# Tuning a minibinder against a Spirosoma Ig-like protein

The target is an Ig-like domain-containing protein from Spirosoma.

Target sequence: MLVSLNSLPQRTLAQAIADPPVQFTILADGKPVGPTSKVPISSQTITLTCQLTPEAHRQHPELDSNVIIKNAVINRVRGTTRVGFLNWSGSGNDLSIAFAPAEAPGDRYIIQLEDARIQYKNGTSMRLQKPIFYTISFRD

Starting binder: SFPKLSKDEFVDLISVLLSKAKSFDDDDDDDDGKGKSEIDAYFKLIIQLMKENGYEDYYFALQ

Co-folded model of the target and the binder:
């Protein structure tokens, strides 16, 4: 039976599902902070957003480039100790998290996005399958 | 000398450890530090892994 030999050898549905690459943007009082830069501790409001990389957006014009953030945890770490945390939940299609800087410039934030989604331009969405986190350091 | 994790392996591991630490937040009270000592142990490991993999003071984008 030669027809059975034309079965496709490699594709499974699980292998077709992949998160597109994303990147984070940090604003300190509305001004971008570079990806290798520390955030000024004197800032009043820090904003974190997540979006497709420019290349991922070009490869996926059917996707909105902004990532919707549903749930996140902001951990404040001093040395090796978590000295505080905040559970953050969005009320809808929030594209950003806003928070105050750490109390001391030696502290770091470790932010885990627990539920992040990419929206198709038709209004449906996909949840990122891999967990993601981001680290913010401070300077005076 | 332990081989460095790939970026995906590192992110997965840190995210699991963060989630395990968070599970103790649901039981956190001011008892004899049972939940706190476990949270501290998870964050010590998280910070050590970040240091060993060359990530201490840098932001990174995830793939």
């Amino acid at each position: 039976m030669l027809v059975s030999l034309n079965s496709l050898p490699q594709r499974t549905l699980a292998q077709a599902i992949a998160d597109p690459p994303v990147q984070f943007t940090i604003l300190a009082d509305g001004k971008p902070v570079g990806p290798t830069s520390k955030v000024p501790i004197s800032s009043q409001t820090i904003t974190l957003t997540c979006q497709l990389t420019p290349e991922a957006h070009r490869q996926h014009p059917e996707l909105d480039s902004n990532v919707i953030i549903k749930n996140a945890v902001i951990n404040r770490v001093r040395g090796t100790t978590r000295v505080g945390f905040l559970n953050w939940s969005g009320s809808g299609n929030d594209l950003s998290i806003a928070f105050a800087p750490a109390e001391a410039p030696g502290d770091r934030y470790i932010i885990q996005l627990e539920d992040a989604r990419i929206q198709y331009k038709n209004g449906t969405s996909m949840r990122l399958q891999k967990p993601i986190f981001y680290t913010i350091s401070f300077r005076d | 000398s332990f081989p460095k994790l790939s970026k995906d392996e590192f992110v997965d591991l840190i995210s699991v450890l963060l989630s395990k630490a968070k599970s103790f937040d649901d039981d956190d009270d001011d008892d004899d530090g049972k939940g706190k000592s476990e949270i501290d142990a998870y964050f010590k490991l998280i910070i050590q892994l970040m240091k060993e993999n060359g990530y201490e003071d840098y932001y990174f984008a995830l793939q």

All structures and binding outcomes here are computed, not measured.

## 1. p.Val11Ala and p.Gln63Gly

In the binder, Val11 of helix 1 rests on target Phe133, while the terminal Gln63 grazes target Pro21. Predicted binding is essentially unchanged.

Ala11 only brushes target Pro131 and Phe133, suggesting that valine's fuller contact is dispensable, and Gly63 skims target Asp19 through Val22. Only improvements carry forward, so the starting binder remains the baseline.

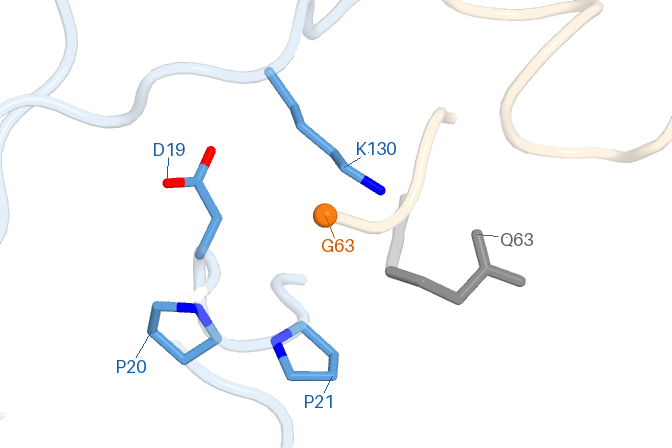
Binder p.Gln63Gly near target Asp19, Pro20 and Pro21, with the old side chain gray, the new orange and target residues blue. Each close-up shows one of several predicted models, with close polar atoms joined by dashes; some don't hold up in repeat predictions, and the text doesn't count them.

## 2. p.Phe10Trp

Binder Phe10, in helix 1, also lies against target Phe133. The substitution is predicted to weaken binding severely.

The binder can no longer be placed reliably. Tryptophan's larger ring may not fit the space that phenylalanine fills.

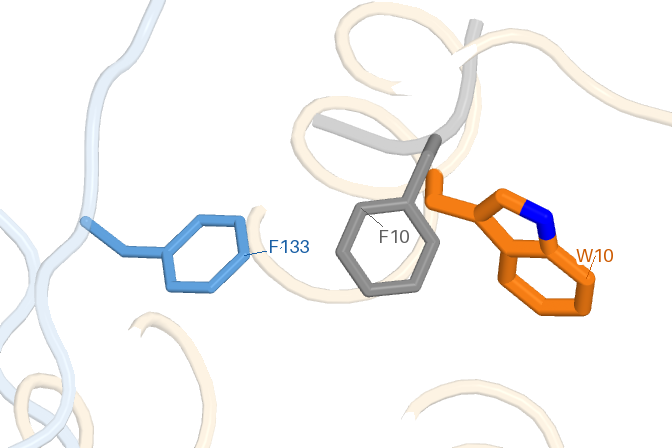
Binder p.Phe10Trp, overlaid on the baseline pose, beside target Phe133.

## 3. p.Leu13Val and p.Gln48Ser

Neither binder residue, Leu13 in helix 1 or Gln48 in helix 2, consistently touches the target. Predicted binding stays about level.

The smaller replacements make no lasting contact either, which probably explains the tolerance.

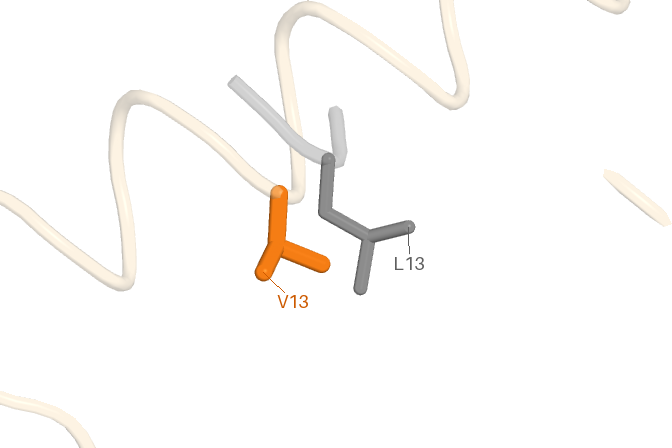
Binder p.Leu13Val, with no target residue close enough to draw.

## 4. p.Phe60His and p.Leu62Met

Phe60, in the binder's strand, meets target Phe133. Leu62, in the following loop, touches target Ile132 and forms a backbone hydrogen bond with target Val22. This design is neither a better nor a poorer predicted binder.

His60 contacts target Pro35, Ser37, Tyr134 and Ile136, hydrogen-bonding to the Ser37 backbone, while Met62 merely grazes target Phe133. Gains and losses may cancel.

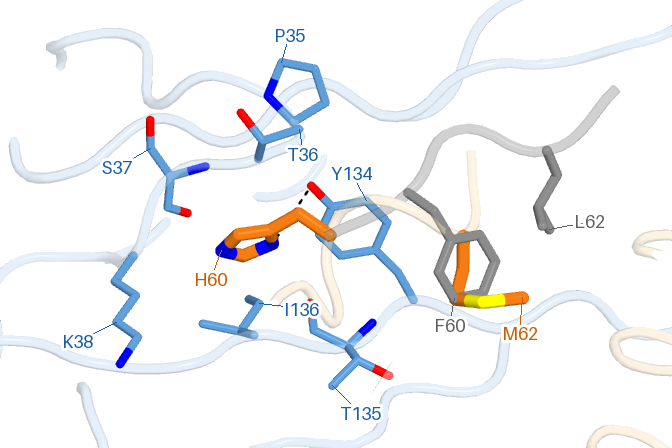
Binder p.Phe60His and p.Leu62Met near target Pro35, Ser37, Tyr134 and Ile136, with the old binder overlaid on the new pose.

## 5. p.Asp25Ile and p.Phe43Trp

Binder Asp25, in helix 1, forms a salt bridge with target Arg82 and touches target Phe85. Binder Phe43, in helix 2, sits against target Asn75, Val77 and Arg82. Predicted binding is sharply reduced.

No dependable pose emerges. Isoleucine cannot form the salt bridge and tryptophan may crowd the site, so either could be responsible.

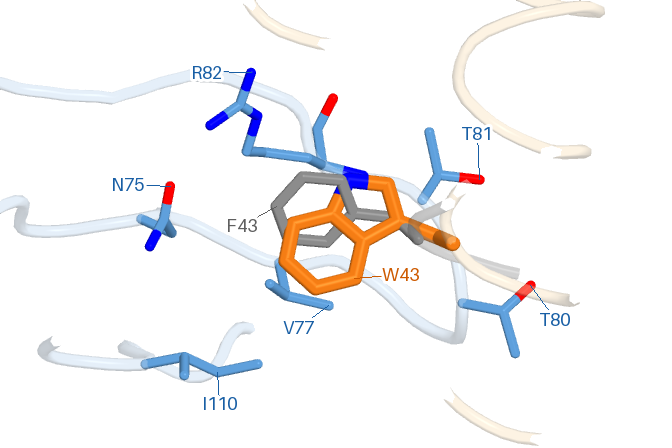
Binder p.Phe43Trp near target Asn75, Val77 and Arg82.

## 6. p.Lys22Glu and p.Phe43Tyr

Binder Lys22, in helix 1, touches target Val73 and pairs with the negative charge of target Glu114. Binder Phe43 again starts against target Asn75, Val77 and Arg82. The result is a far poorer predicted binder.

Its placement is uncertain. Glu22 might repel target Glu114, or tyrosine's hydroxyl might be hard to accommodate; this design cannot separate the two.

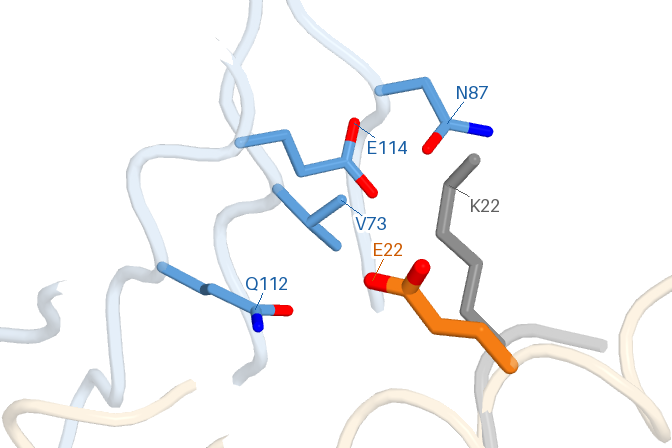
Binder p.Lys22Glu, overlaid on the baseline pose, near target Val73 and Glu114.

## 7. p.Ile47Val

Ile47, in the binder's second helix, leans on target Val77 and Thr80. Shortening it leaves predicted binding about the same.

Val47 keeps only the Thr80 contact, so reaching Val77 from here seems optional.

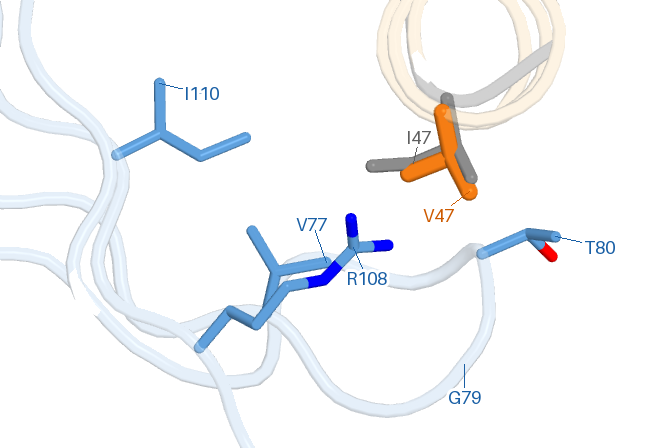
Binder p.Ile47Val near target Val77 and Thr80.

## 8. p.Tyr55Arg and p.Tyr59Leu

Binder loop residue Tyr55 has no stable target contact. Tyr59, in the binder's strand, touches target Pro35 and Tyr134, with a backbone hydrogen bond to Pro35. Predicted binding hardly moves.

Arg55 stays unengaged, Leu59 lies against target Phe24 and Tyr134, and binder Ile39 loses contact with target Arg82. Position 59 apparently does not need an aromatic ring.

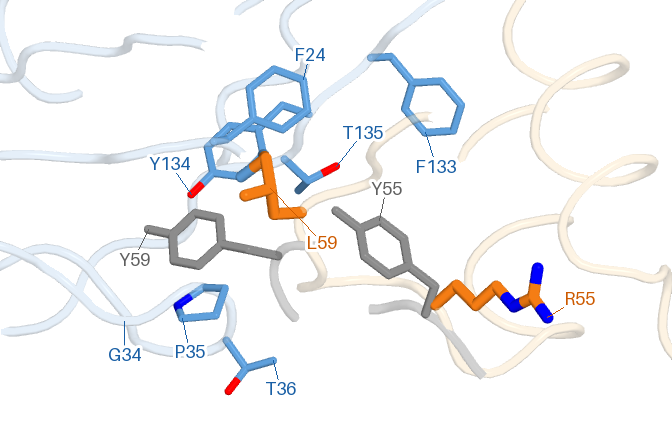
Binder p.Tyr59Leu and p.Tyr55Arg, with target Phe24, Pro35 and Tyr134.

## 9. p.Tyr58Gly

Binder Tyr58, in the loop before the strand, rests on target Thr36. Removing its side chain is predicted to improve binding, and this design becomes the baseline.

Gly58 hydrogen-bonds through its backbone to target Thr135, although binder Met50 loses contact with target Ile110. Glycine's small size and flexibility may let the main chain approach the target strand.

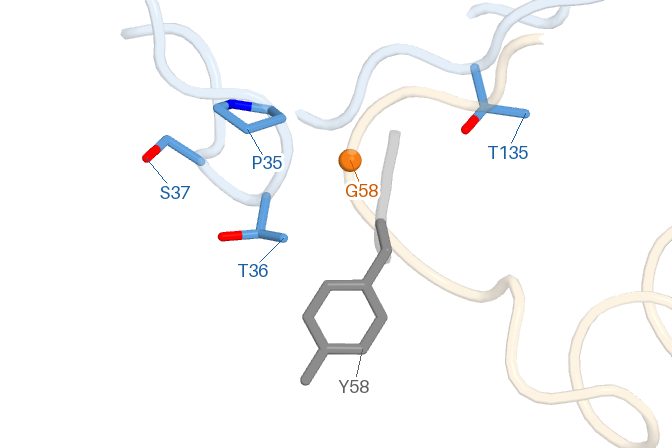
Binder p.Tyr58Gly near target Thr36 and Thr135.

## 10. p.Asp8Ser

Binder Asp8, in helix 1, forms a salt bridge with target Lys130 in the starting design but has no persistent contact in the current baseline. Predicted binding is effectively unchanged.

Ser8 is also unengaged, so the charge seems unimportant. Elsewhere, binder Gly58 gains a backbone hydrogen bond to target Tyr134, and binder Phe60 shifts from target Phe133 to Tyr134.

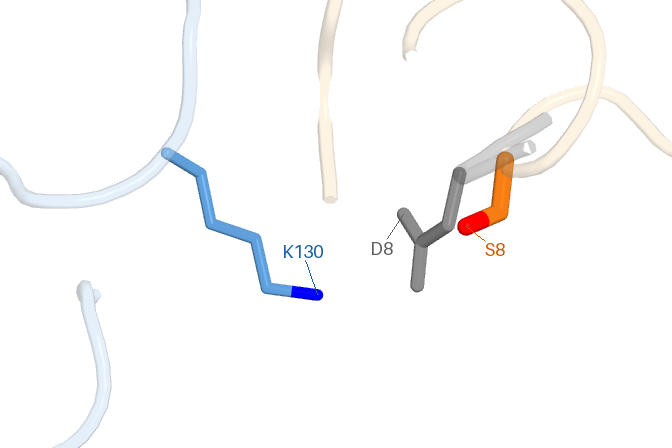
Binder p.Asp8Ser near target Lys130.

## 11. p.Ile39Phe and p.Asp40Asn

In the binder's second helix, Ile39 contacts target Arg82, and Asp40 skims target Thr80, Thr81 and Arg82. Together the substitutions are predicted to impair binding greatly.

The complex has no trustworthy arrangement. Extra bulk or the loss of a negative charge near Arg82 could be the cause.

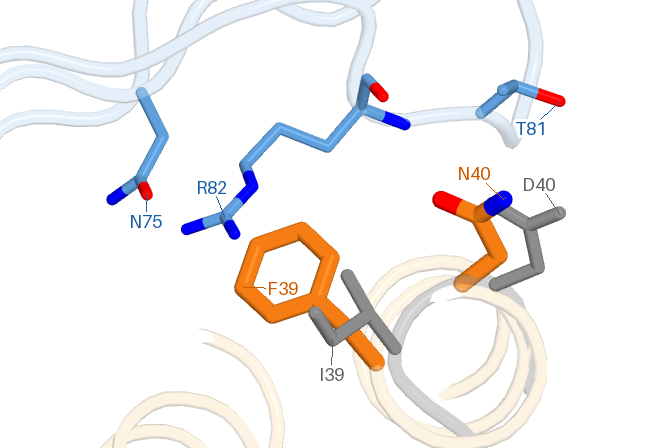
Binder p.Ile39Phe and p.Asp40Asn, overlaid on the baseline pose, near target Asn75, Thr81 and Arg82.

## 12. p.Asp12Leu and p.Tyr59Gln

Binder Asp12, in helix 1, lightly touches target Pro131, while binder Tyr59 now lies against target Phe24, Pro35 and Tyr134. Predicted binding is improved, and both substitutions join the baseline.

Gln59 retains the Phe24 and Tyr134 contacts and hydrogen-bonds to the target backbone at Val22 and Phe24. Binder Asp57 gains contact with target Thr135 and Ser137, while Leu12 still only grazes Pro131. Glutamine's amide, able to both donate and accept hydrogen bonds, is a plausible explanation, though its effect is not isolated.

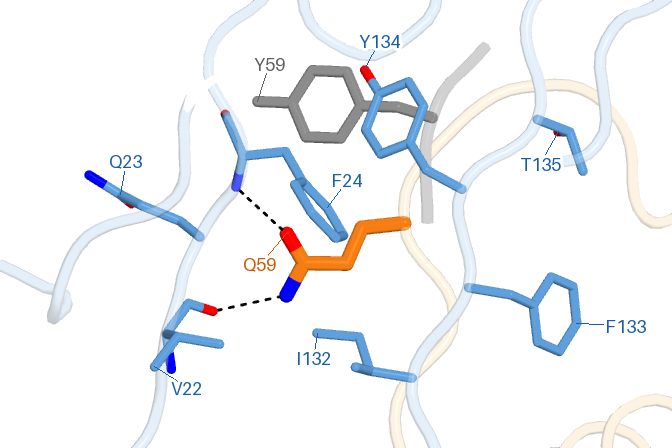
Binder p.Tyr59Gln near target Val22, Phe24 and Tyr134.

## 13. p.Ser19Arg and p.Phe24Ala

In the binder's first helix, Ser19 hydrogen-bonds to target Gln112, and the binder's own Phe24 has no regular target contact. This design is a poorer predicted binder.

Arg19 scarcely reaches Gln112. Binder Lys22 loses its salt bridge, and binder Asp57 loses its contact with target Thr135 and a hydrogen bond to target Ser137. Arginine may be too long here, or Ala24 may support the binder's fold less well.

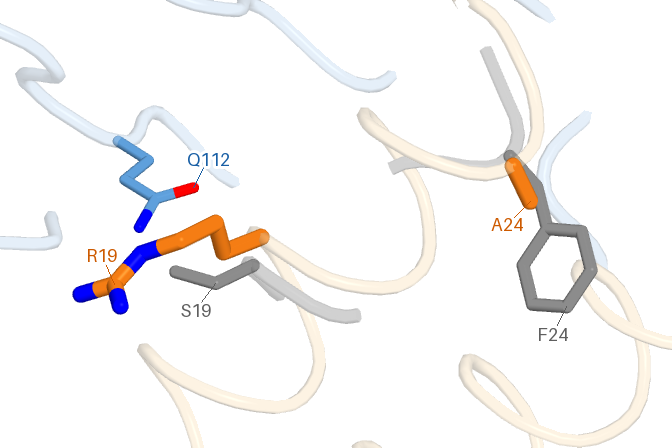
Binder p.Ser19Arg and p.Phe24Ala, with target Gln112.

## 14. p.Val11Leu and p.Ile47Thr

Binder Val11 touches target Phe133, and binder Ile47 touches target Val77 and Thr80. The pair of substitutions is predicted to weaken binding.

Leu11 stays on Phe133, Thr47 keeps only Thr80, and binder Asp57 no longer rests on target Thr135 and Ser137. Valine at 47 also gives up Val77, without penalty, so threonine's polarity or leucine's bulk is a likelier cause than that missing contact.

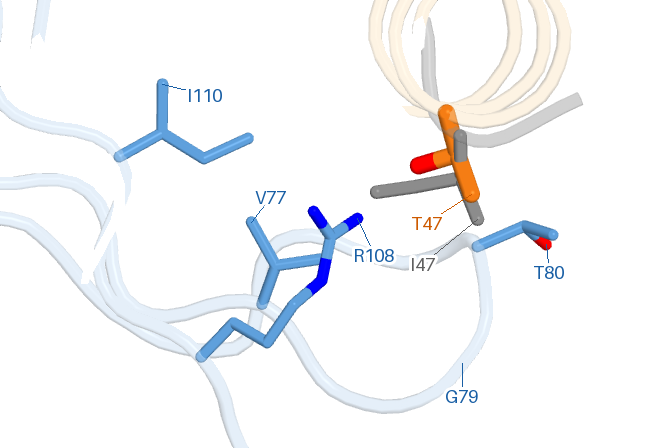
Binder p.Ile47Thr near target Val77 and Thr80.

## 15. p.Ile14Val and p.Asp32Gly

Binder Ile14, in helix 1, presses against target Phe133; binder Asp32, in helix 2, has no sustained target contact. The substitutions are predicted to strengthen binding, and both enter the baseline.

Val14 still meets Phe133, Gly32 remains unengaged, and the salt bridge from binder Lys22 to target Glu114 disappears. These contacts do not explain the gain, and neither substitution can be credited alone.

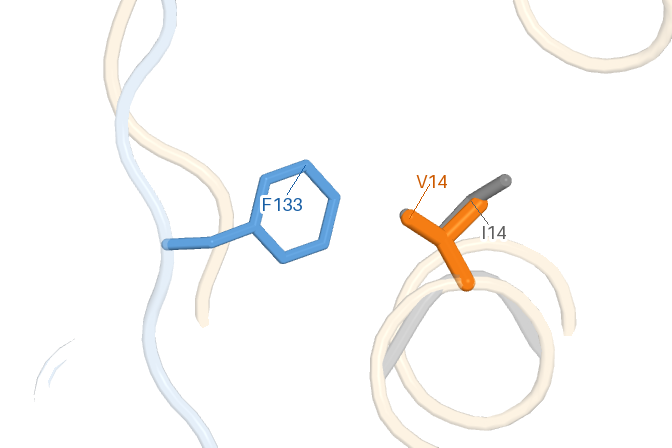
Binder p.Ile14Val beside target Phe133.

## 16. p.Lys20Met and p.Asp28Lys

Binder Lys20, in helix 1, and Asp28, in the following loop, both lack consistent target contacts. Predicted binding is much as before, and the baseline stands.

Neither replacement engages the target, which is probably why the charge changes matter little.

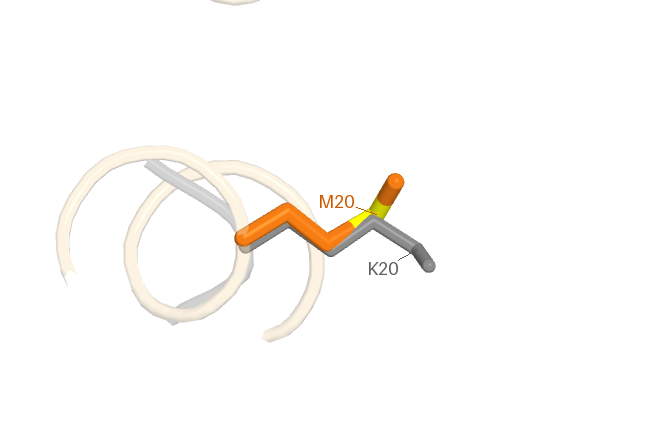
Binder p.Lys20Met, with no target residue near enough to show.

## What this target wants from a binder

Design 15 is the best overall, a far better predicted binder than the start, with a confidently modelled interface. It carries p.Asp12Leu, p.Ile14Val, p.Asp32Gly, p.Tyr58Gly and p.Tyr59Gln.

Final binder: SFPKLSKDEFVLLVSVLLSKAKSFDDDDDDDGGKGKSEIDAYFKLIIQLMKENGYEDGQFALQ

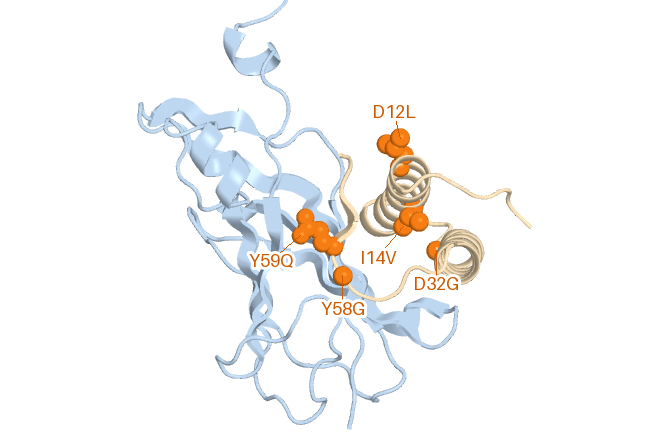
The final complex, with the target pale blue, the binder pale orange and side chains that differ from the start as orange spheres.

The predictions favor a hydrophobic helix face around target Phe133, built from binder Phe10, Val11, Val14 and Leu18. Farther along, the small polar Ser19 hydrogen-bonds to target Gln112. Binder Lys22 lies against target Val73 and Glu114, though its salt bridge appears dispensable.

Around target Arg82, the favored design keeps acidic Asp25 and aromatic Phe43. Nearby, target Thr80 takes a backbone hydrogen bond from binder Lys44 and contacts an isoleucine or valine at binder position 47.

Near the binder's C-terminus, the predictions favor hydrogen bonds involving the main chain. Gly58, the only substitution shown to help by itself, pairs with target Thr135. Binder Asp57 bonds to target Ser137, Gln59 to target Val22 and Phe24, and Phe60 to target Phe133.

The predictions argue against tryptophan at binder position 10. From paired substitutions, and so less certainly, they also discourage larger residues at 11, 19, 39 and 43, glutamate at 22, alanine at 24, threonine at 47, and removing the negative charge at 25 or 40.